# Fitting an antibody Fv to a mixed polar and nonpolar protein surface

This site posed a mixed chemical problem. Its loops offered lysines and backbone groups that need polar partners once water is displaced, while a neighbouring helix presented valine, leucine and methionine. The target was a bacterial pyridoxamine 5'-phosphate oxidase N-terminal domain-containing protein, and the binder was an antibody Fv. All structures and binding effects here were inferred by computation, and none was measured.

Target sequence: MNEIYDFLKNAGTFYLATVNGNEPEVRPFGAVAVFEGKLYIVTNNKKEVYKQMKENHTIAISGMSKGKWIRVKGQVEEDTRREARVAMMEENTVSLSKMYTVDDNLMTVFKFVNGSGTVYSFTEEPVTFLF

Starting Fv: VH: QVQLQQSGPRLVRPSQTLSLTCAISGDSVSVFNGVWSWIRQSPSRGLEWLGRTQYEGGWGDDYAVSVKSRITVNPDTSRNQFTLQLNSVTPEDTALYYCARSEIIDEGFDWIFLYWGQGTLVTVSS VL: QSALTQPASVSGSPGQSITISCTGTSSDVGYGDYVSWYQQHPDKAPKVLLYEVRKGASGVSSRFSGSKSGNTASLTISGLQAEDQADYHCSSATKNGQIVFGGGTKLTVL

Backbone model:
């Protein structure tokens, strides 16, 4: 799990895929945190990606860093606790503080409850890490 | 605590290259998900985005169509700054130049300019 | 010539509401929800007020609200105060990855 976090943190921008009914949708994301040993992502409760993850908890992520790439797949759940939002904000203050506050009734966080990430390169065998 | 501090000449002659620097404190120019832009402001055209650079598994850049043939935006990780070079300037390039930072957070390319430098008024005149 | 059209100036009295329009095309304002609004006081850099059409940036008063219909976005300032006297700029991302601004609107509080 820490290897997945480190990869996504170093990639900066990563691409998060959701299921919308029968269709895939994908868009850029840029913030991750670790809280209580789990990987977290952040969005707001007015966006379609929020609604899609609430309806279907299955997501995938891809990102690139230093000539390698990762493929993540798993299940996510919203964590409604204030301390989870605080953990995300504290780790990503520069990115988030101008747009959100932890009590704005807009900022939401999701945690991975299961899944895996596989790191690929042109020169080495893929390595898989579990959540 | 992120601050952007600009420097560079305030007078440039026509046909020369305009060079401006934006020094960054409180974060790294190579921070993942940070996007670094140059924006200028003139009375006749208002605010005008010129271009950006960002680190996304490597450095990438993108430029406004109107200046694409003349502009370069370069990161400098050793000095923690990024620069604007605008070639072949004319009096039309006279403006107040800003550097700015935006983020990619949670869907799309939300180009929201969250941190701004103090501005540098550049006059292009003989 | 700015890509988005704003009125050059608007005015209002303290306590009243005013609205500033920002008109673009289906390739920018009408393309998606990528509209932002900036406030700029004299001799200062712009400061973000709203993003994604209507979402307030941190610390921004709820007196600032936004909306969009078709190719026109609007900034409404209610309960007008003297410190609201400033220039206001709209911006939008475009479908081809550019960023465009309006020409700016000078708000005078009488």
């Amino acid at each position: 799990m820490n290897e997945i976090y480190d990869f996504l943190k170093n990639a900066g921008t990563f691409y998060l895929a959701t299921v919308n009914g029968n269709e895939p949708e994908v868009r850029p994301f840029g913030a991750v945190a670790v809280f209580e040993g789990k990987l977290y992502i952040v969005t707001n409760n007015k966006k379609e990606v929020y609604k899609q993850m609430k309806e279907n908890h299955t997501i995938a992520i891809s990102g690139m860093s230093k000539g390698k790439w990762i493929r993540v797949k798993g299940q996510v759940e919203e964590d409604t606790r204030r301390e989870a939002r605080v953990a995300m904000m504290e780790e990503n203050t520069v990115s988030l503080s101008k747009m959100y506050t932890v009590d704005d009734n807009l900022m939401t966080v999701f945690k991975f409850v299961n899944g895996s990430g596989t790191v690929y390169s042109f020169t080495e065998e893929p390595v898989t890490f579990l959540f | 605590q992120v601050q952007l501090q600009q420097s560079g000449p305030r007078l440039v002659r026509p046909s020369q290259t305009l060079s401006l620097t934006c020094a960054i404190s409180g974060d790294s120019v190579s921070v993942f998900n940070g996007v670094w832009s140059w924006i200028r402001q003139s009375p006749s055209r208002g605010l005008e985005w010129l271009g950006r650079t960002q680190y996304e598994g490597g450095w990438g850049d993108d430029y406004a169509v109107s200046v694409k043939s003349r502009i370069t935006v370069n990161p400098d990780t050793s000095r923690n700054q990024f620069t604007l070079q605008l070639n072949s300037v004319t009096p039309e390039d006279t403006a107040l130049y800003y550097c700015a930072r935006s983020e990619i957070i949670d869907e799309g390319f939300d180009w929201i300019f969250l941190y701004w430098g103090q501005g540098t008024l550049v006059t292009v005149s003989s | 010539q700015s890509a988005l059209t704003q009125p050059a100036s608007v005015s209002g009295s303290p306590g009243q509401s005013i609205t500033i329009s920002c008109t673009g095309t289906s390739s920018d304002v009408g393309y998606g929800d990528y509209v932002s609004w900036y406030q700029q006081h004299p001799d200062k850099a712009p400061k973000v007020l709203l993003y994604e059409v209507r979402k307030g940036a941190s610390g921004v008063s709820s007196r600032f609200s936004g909306s969009k219909s078709g190719n026109t976005a609007s900034l409404t300032i209610s309960g007008l105060q003297a410190e609201d006297q400033a220039d206001y700029h709209c911006s939008s991302a475009t479908k081809n990855g550019q960023i465009v601004f309006g020409g700016g609107t000078k708000l005078t509080v009488l």

H: and L: mark the binder's heavy and light chains, and unprefixed residues belong to the target. Numbering is sequential along each chain and follows no antibody scheme. Each variant was built on the running best, initially the starting Fv, and its replacements were kept only where stated.

## CDR-H3 at Thr43 and Lys47

The first replacement was H:aspartate 106 to asparagine. The aspartate lay against Phe29, formed a salt bridge with Lys47, and hydrogen-bonded to Thr43, Tyr100 and the Asn44 backbone. This binder was predicted to bind far more weakly than the running best, and no reliable pose emerged. Asparagine keeps the size but loses the charge and swaps an acceptor for a donor, which suggested that the carboxylate itself mattered.

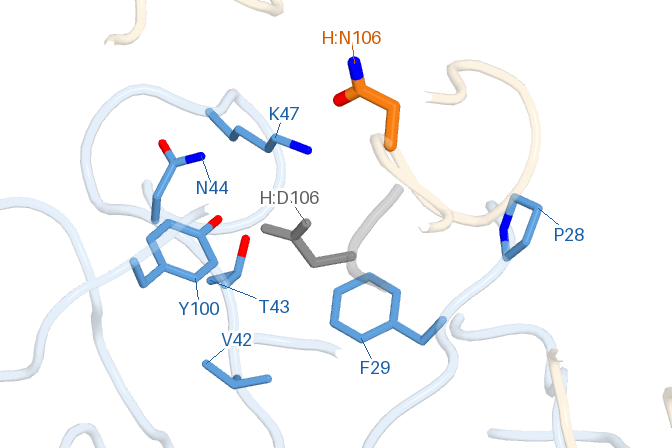
H:aspartate 106 to asparagine, laid onto the earlier pose near Thr43, Lys47 and Tyr100, with the old side chain gray, the new one orange and target residues blue. Dashes in these pictures mark polar contacts in a single prediction; a bond that most other predictions lack is treated as absent in the text.

The next variant combined H:aspartate 106 to glutamate, H:isoleucine 112 to valine and H:tyrosine 115 to arginine. The isoleucine had grazed Met99, while the tyrosine rested on Val94 and Lys98 and bonded to the Val94 backbone. Carrying these, the binder was severely impaired in modelled binding and could not be placed with confidence. Glutamate's extra length may have misaligned the charge, but the other replacements could equally have been responsible.

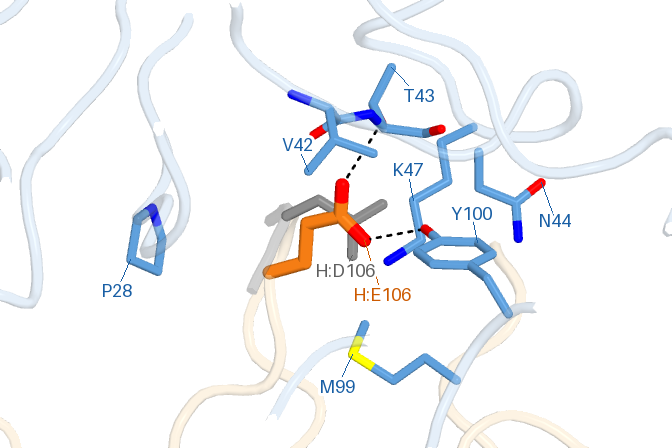
H:aspartate 106 to glutamate, with Thr43, Asn44, Lys47 and Tyr100.

H:aspartate 106 to isoleucine came with H:isoleucine 104 to methionine and L:serine 58 to lysine. H:Ile104 had touched Thr13 and Pro28, and L:Ser58 had hydrogen-bonded along the backbone from Ser97 to Tyr100. This variant was expected to bind much less tightly than the running best. Its pose was uncertain, though removing both a carboxylate and a hydroxyl plausibly disrupted separate polar networks.

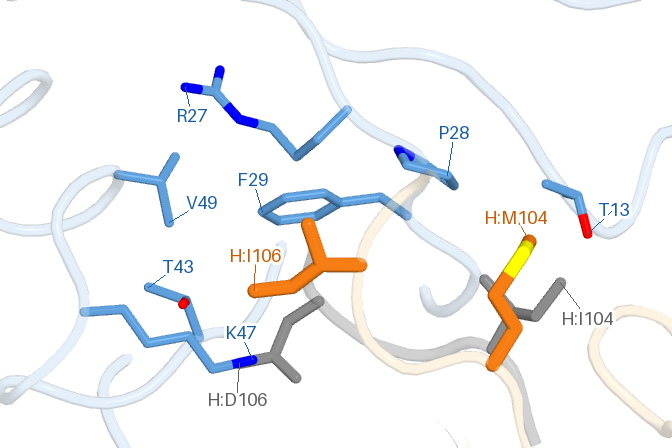
H:aspartate 106 to isoleucine and H:isoleucine 104 to methionine, overlaid on the earlier pose near Thr13, Phe29 and Lys47.

## The light chain and CDR-H3 around Met99 and Lys47

L:tyrosine 51 to glutamine was evaluated with L:alanine 57 to glutamate. The framework tyrosine had covered Met99 and bonded to its backbone, whereas the alanine only brushed Lys98. Predicted binding was far weaker than for the running best, with no dependable geometry. Losing the ring against methionine was a reasonable suspect, but neither replacement was tested alone.

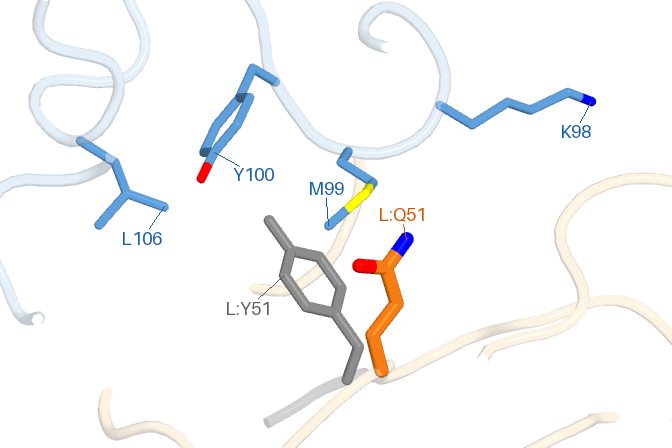
L:tyrosine 51 to glutamine, laid onto the earlier pose beside Lys98, Met99 and Tyr100.

H:aspartate 110 to glutamine changed a CDR-H3 residue with no persistent target contact. With it, the binder was essentially unchanged in computed binding. The glutamine also stayed clear of the target, but H:Phe109 met Tyr100 and the H:Glu107 backbone bonded to Lys47. Meanwhile H:Asp106 lost its hydrogen bonds to Asn44 and Tyr100 and its backbone bond to Lys47. Those bonds were apparently dispensable or compensated while the salt bridge remained.

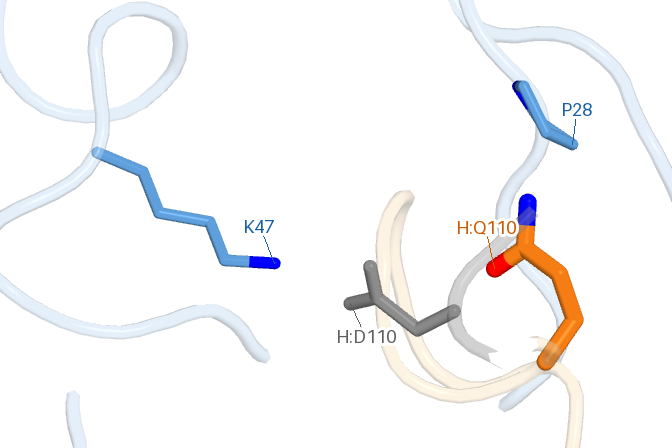
H:aspartate 110 to glutamine, with Pro28 and Lys47.

L:glutamate 52 to tyrosine replaced the CDR-L2 residue that also formed a salt bridge with Lys47. The variant was predicted to hold the target far less tightly, and its placement was unresolved. Lys47 may have needed this acidic partner too, or the ring may have been too bulky for the space.

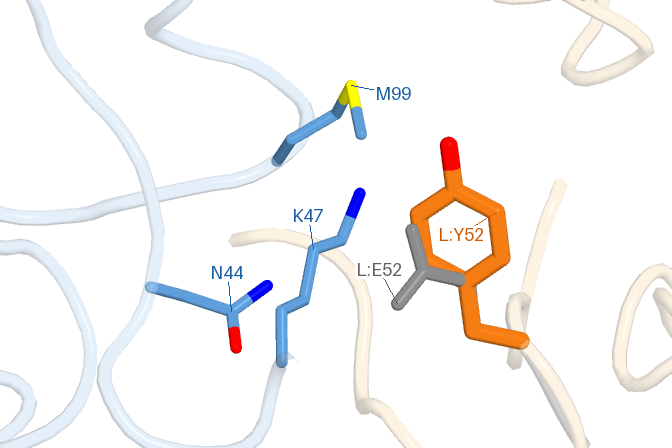
L:glutamate 52 to tyrosine, overlaid on the earlier pose near Asn44, Lys47 and Met99.

H:isoleucine 105 to histidine was paired with L:serine 58 to valine. The isoleucine had leaned on Leu96 while its backbone bonded to that of Gly30, and the serine had engaged the backbone around Lys98. This binder was computed to bind much more weakly than the running best. No trustworthy pose showed why, but either mismatch was plausible: a polar ring against leucine, or a branched hydrocarbon facing backbone polar groups.

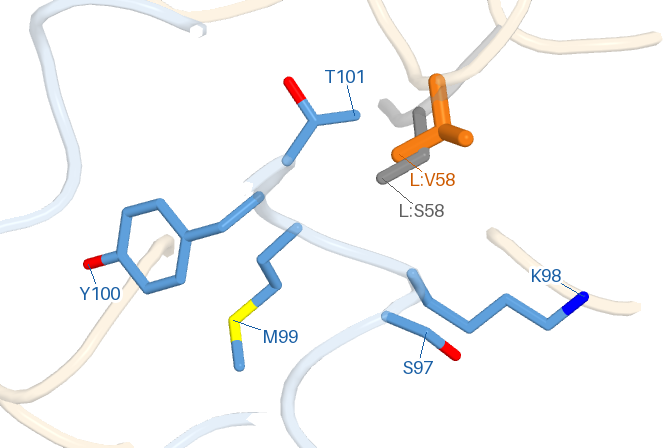
L:serine 58 to valine, with the stretch from Ser97 to Thr101.

Another variant joined H:arginine 101 to valine, H:aspartate 106 to leucine and H:phenylalanine 109 to methionine. Unlike the closely engaged aspartate, the arginine had only skimmed Val94 and Ser95, and the phenylalanine had no lasting contact. The binder was heavily impaired in predicted binding, without a settled pose. That fitted a need for the carboxylate, although the accompanying replacements might also have reshaped the loop.

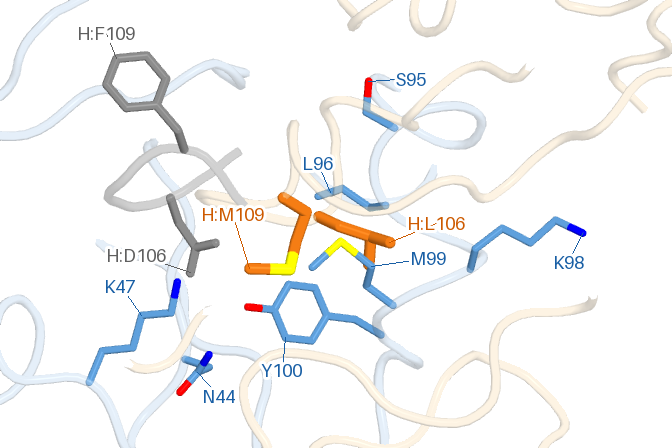
H:aspartate 106 to leucine and H:phenylalanine 109 to methionine, laid onto the earlier pose near Lys47, Met99 and Tyr100.

H:aspartate 106 to tryptophan and L:serine 58 to glutamine altered the partners of Lys47 and the Lys98 backbone, respectively. This variant was modelled as binding far less tightly than the running best. Its contacts could not be assigned reliably. Both replacements put larger side chains where short polar ones had fitted, so crowding may have compounded the loss of charge.

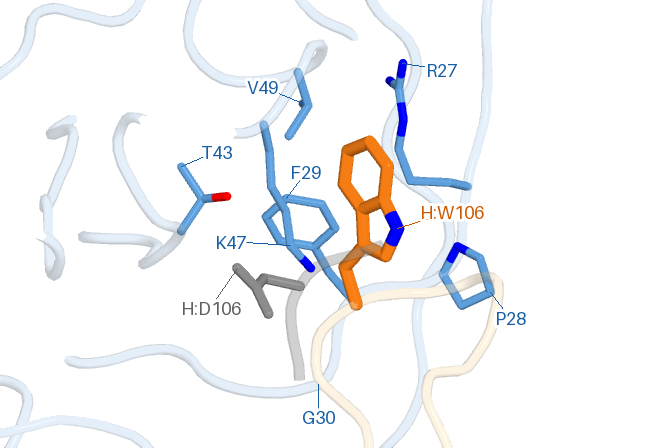
H:aspartate 106 to tryptophan, overlaid on the earlier pose among Phe29, Thr43 and Lys47.

## The helix face at Val94 and Ser95

H:glutamate 103 to leucine was evaluated alone. The glutamate, in CDR-H3, had sat against Ser95 and hydrogen-bonded to it. This binder was predicted to bind more weakly than the running best, and it gave no clear pose. Leucine presumably surrendered the hydrogen bond without supplying enough packing in return.

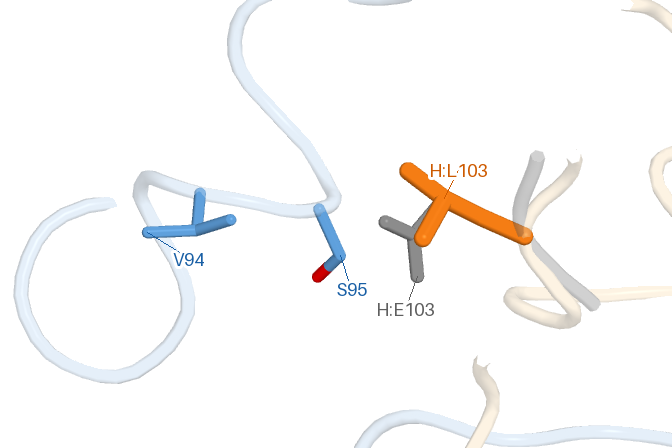
H:glutamate 103 to leucine, beside Val94 and Ser95.

H:glutamate 103 to phenylalanine replaced the same Ser95 partner. Carrying it, the binder was greatly improved in predicted binding and became the running best. The ring lay across both Val94 and Ser95. Elsewhere, H:Ile105 reached Ala31 and the H:Glu107 backbone bonded to Lys47, while H:Asn33 lost its bond to Ser95 and H:Asp106 lost its Thr43 packing and Asn44 bond.

Leucine had also removed the charge, so hydrophobicity alone was a poor explanation. More likely, the broad, flat ring covered the helix surface in a way that a shorter, branched side chain could not.

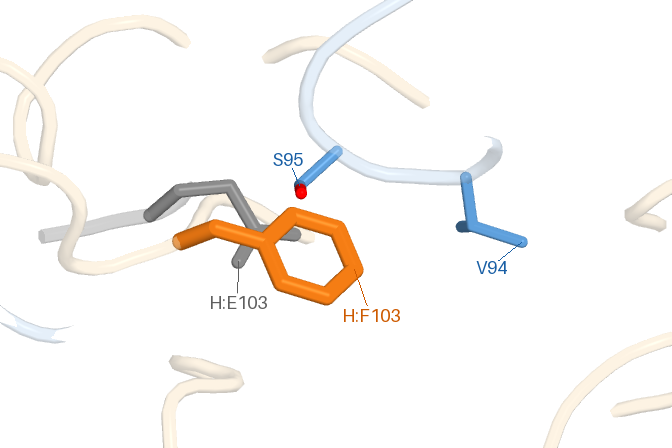
H:glutamate 103 to phenylalanine, beside Val94 and Ser95.

## The rims at Asn10 and Lys46

With H:Phe103 in place, H:phenylalanine 32 to glycine removed a CDR-H1 ring that had rested on Lys9 and Asn10. The variant was expected to bind about as tightly as the running best. Glycine made only glancing contact with Gly12, so the ring's packing had probably contributed little overall.

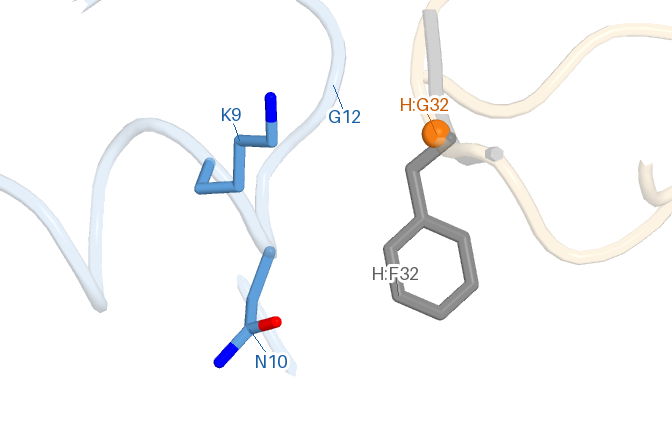
H:phenylalanine 32 to glycine, with Lys9, Asn10 and Gly12.

L:arginine 54 to aspartate and L:lysine 55 to asparagine were evaluated together in CDR-L2. The arginine had no consistent partner, and the lysine lay against Lys46 and Leu106. This binder was predicted to bind more strongly, and both replacements entered the running best. L:Asp54 formed a salt bridge with Lys46, while L:Asn55 hydrogen-bonded to that lysine and kept the Leu106 contact. Exchanging a positive patch for complementary groups probably relieved repulsion, though the individual contributions were not separated.

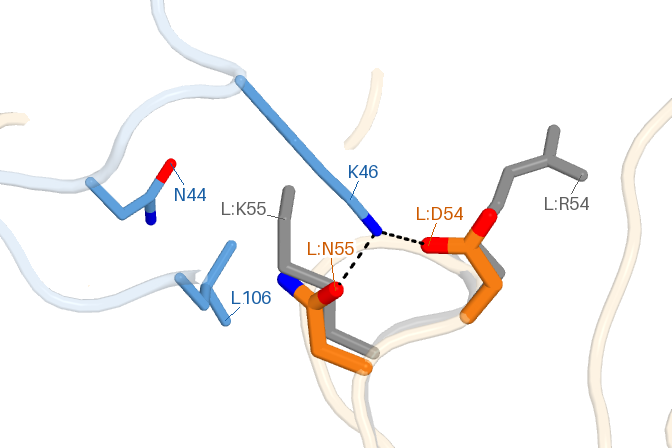
L:arginine 54 to aspartate and L:lysine 55 to asparagine, with Asn44, Lys46 and Leu106.

## The heavy-chain loops around Phe29 and Thr13

On that background came H:aspartate 106 to phenylalanine and H:tyrosine 115 to phenylalanine. The aspartate had still bonded to Thr43 and paired with Lys47, and the tyrosine had still bonded to the Val94 backbone. The binder was sharply impaired in computed binding relative to the running best.

Here there was a pose to inspect. H:Phe106 contacted Phe29, Thr43, Lys47 and Tyr100, and H:Phe115 stayed on Val94 and Lys98, but the polar bonds at both positions were gone. H:Asp27 also left Val94, and H:Leu114 left Ser95. Packing apparently could not substitute for the lost bonds, although the missing tyrosine hydroxyl may have shared the blame with the carboxylate.

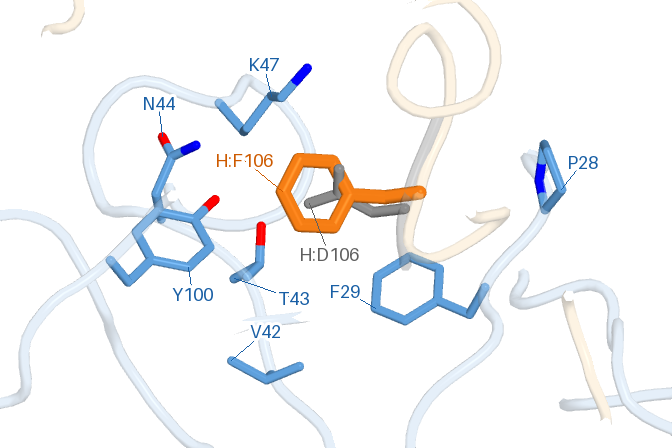
H:aspartate 106 to phenylalanine, among Phe29, Thr43, Lys47 and Tyr100.

H:phenylalanine 32 to glycine was then tried on the updated running best, where the ring touched only Asn10. This variant's predicted binding was again about as tight as the running best's. Glycine brushed Ala11, Gly12 and Thr13, H:Ile105 gained contact with Met99, and H:Asp27 lost Val94. The same result on a different background strengthened the inference that this ring was optional.

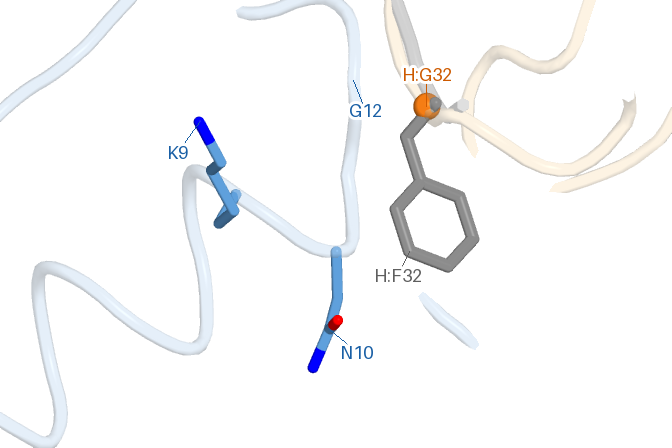
H:phenylalanine 32 to glycine, near Lys9, Asn10 and Gly12.

H:phenylalanine 32 to leucine was evaluated with H:isoleucine 104 to leucine. The old residues had touched Asn10 and Thr13, respectively. This binder was computed to bind about as strongly as the running best. Both leucines kept those contacts, and H:Leu104 extended to Pro28, Phe29 and Gly30. H:Asp106 regained packing against Thr43, while H:Asn33 lost Gly12. The broader contact brought no evident benefit, for reasons the pose did not reveal.

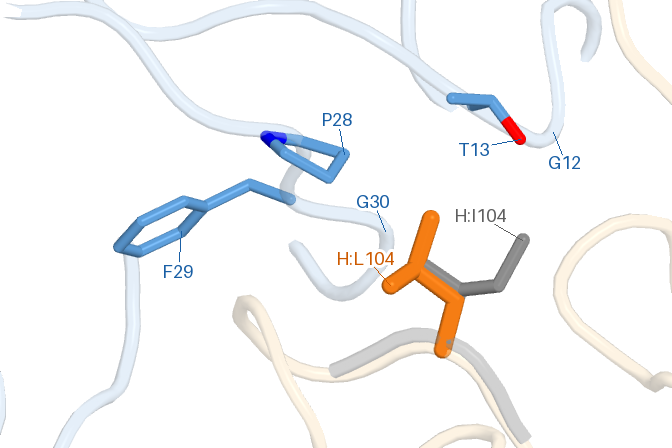
H:isoleucine 104 to leucine, with Thr13, Pro28, Phe29 and Gly30.

H:glutamate 56 to asparagine came with H:phenylalanine 109 to serine and L:glycine 56 to arginine. The glutamate, in CDR-H2, had touched Thr13 and hydrogen-bonded to Tyr15. The phenylalanine by now rested against Lys47, Met99 and Tyr100, and the glycine grazed Met99. Carrying all three, the binder was improved in predicted binding and became the running best. H:Asn56 preserved the glutamate's contacts, while H:Ser109 and L:Arg56 only skimmed Met99. The contacts did not explain the gain, and no single replacement could be credited.

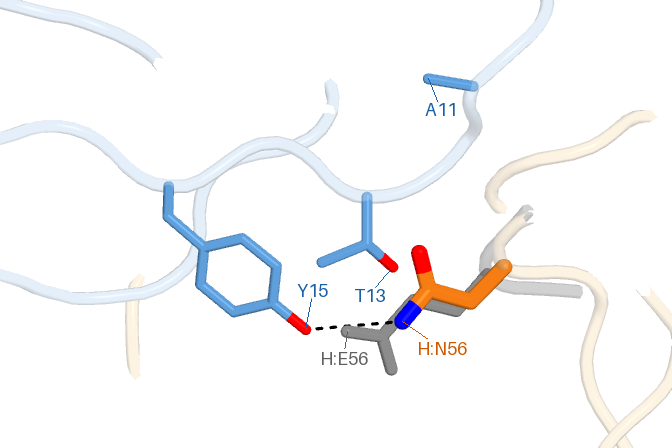
H:glutamate 56 to asparagine, with Ala11, Thr13 and Tyr15.

## The whole interface

That variant was the best overall, with far stronger predicted binding than the start. It carried H:Asn56, H:Phe103, H:Ser109, L:Asp54, L:Asn55 and L:Arg56.

Final Fv: VH: QVQLQQSGPRLVRPSQTLSLTCAISGDSVSVFNGVWSWIRQSPSRGLEWLGRTQYNGGWGDDYAVSVKSRITVNPDTSRNQFTLQLNSVTPEDTALYYCARSFIIDEGSDWIFLYWGQGTLVTVSS VL: QSALTQPASVSGSPGQSITISCTGTSSDVGYGDYVSWYQQHPDKAPKVLLYEVDNRASGVSSRFSGSKSGNTASLTISGLQAEDQADYHCSSATKNGQIVFGGGTKLTVL

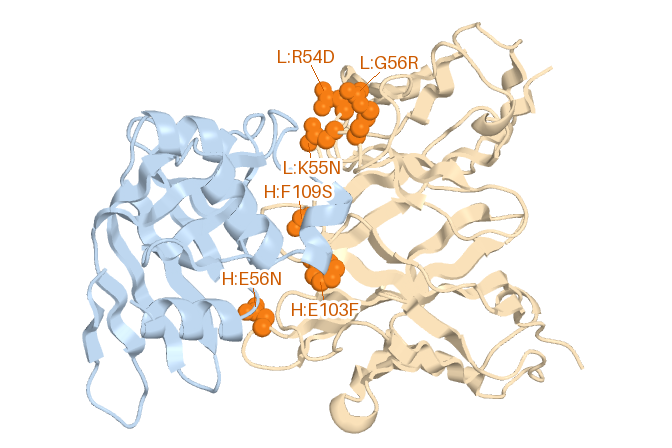
The final complex, with the target pale blue, the binder pale orange and side chains that differ from the start as orange spheres.

The predictions favored acidic partners for the target's loop lysines: H:Asp106 and L:Glu52 at Lys47, and L:Asp54 together with neutral L:Asn55 at Lys46. On the helix, they favored an aromatic ring, H:Phe103, over glutamate or leucine. The best design also retained hydrophobic H:Ile105 against Leu96, and H:Tyr115, L:Tyr51 and the small L:Ser58 as hydrogen-bond partners for target backbone, although these were only ever replaced in combination.

H:Phe32 and H:Asp110 tolerated change. The predictions argued against a positive patch facing Lys46, against losing the hydroxyls directed at backbone, and most consistently against replacing H:Asp106, where even the similarly sized asparagine fared far worse.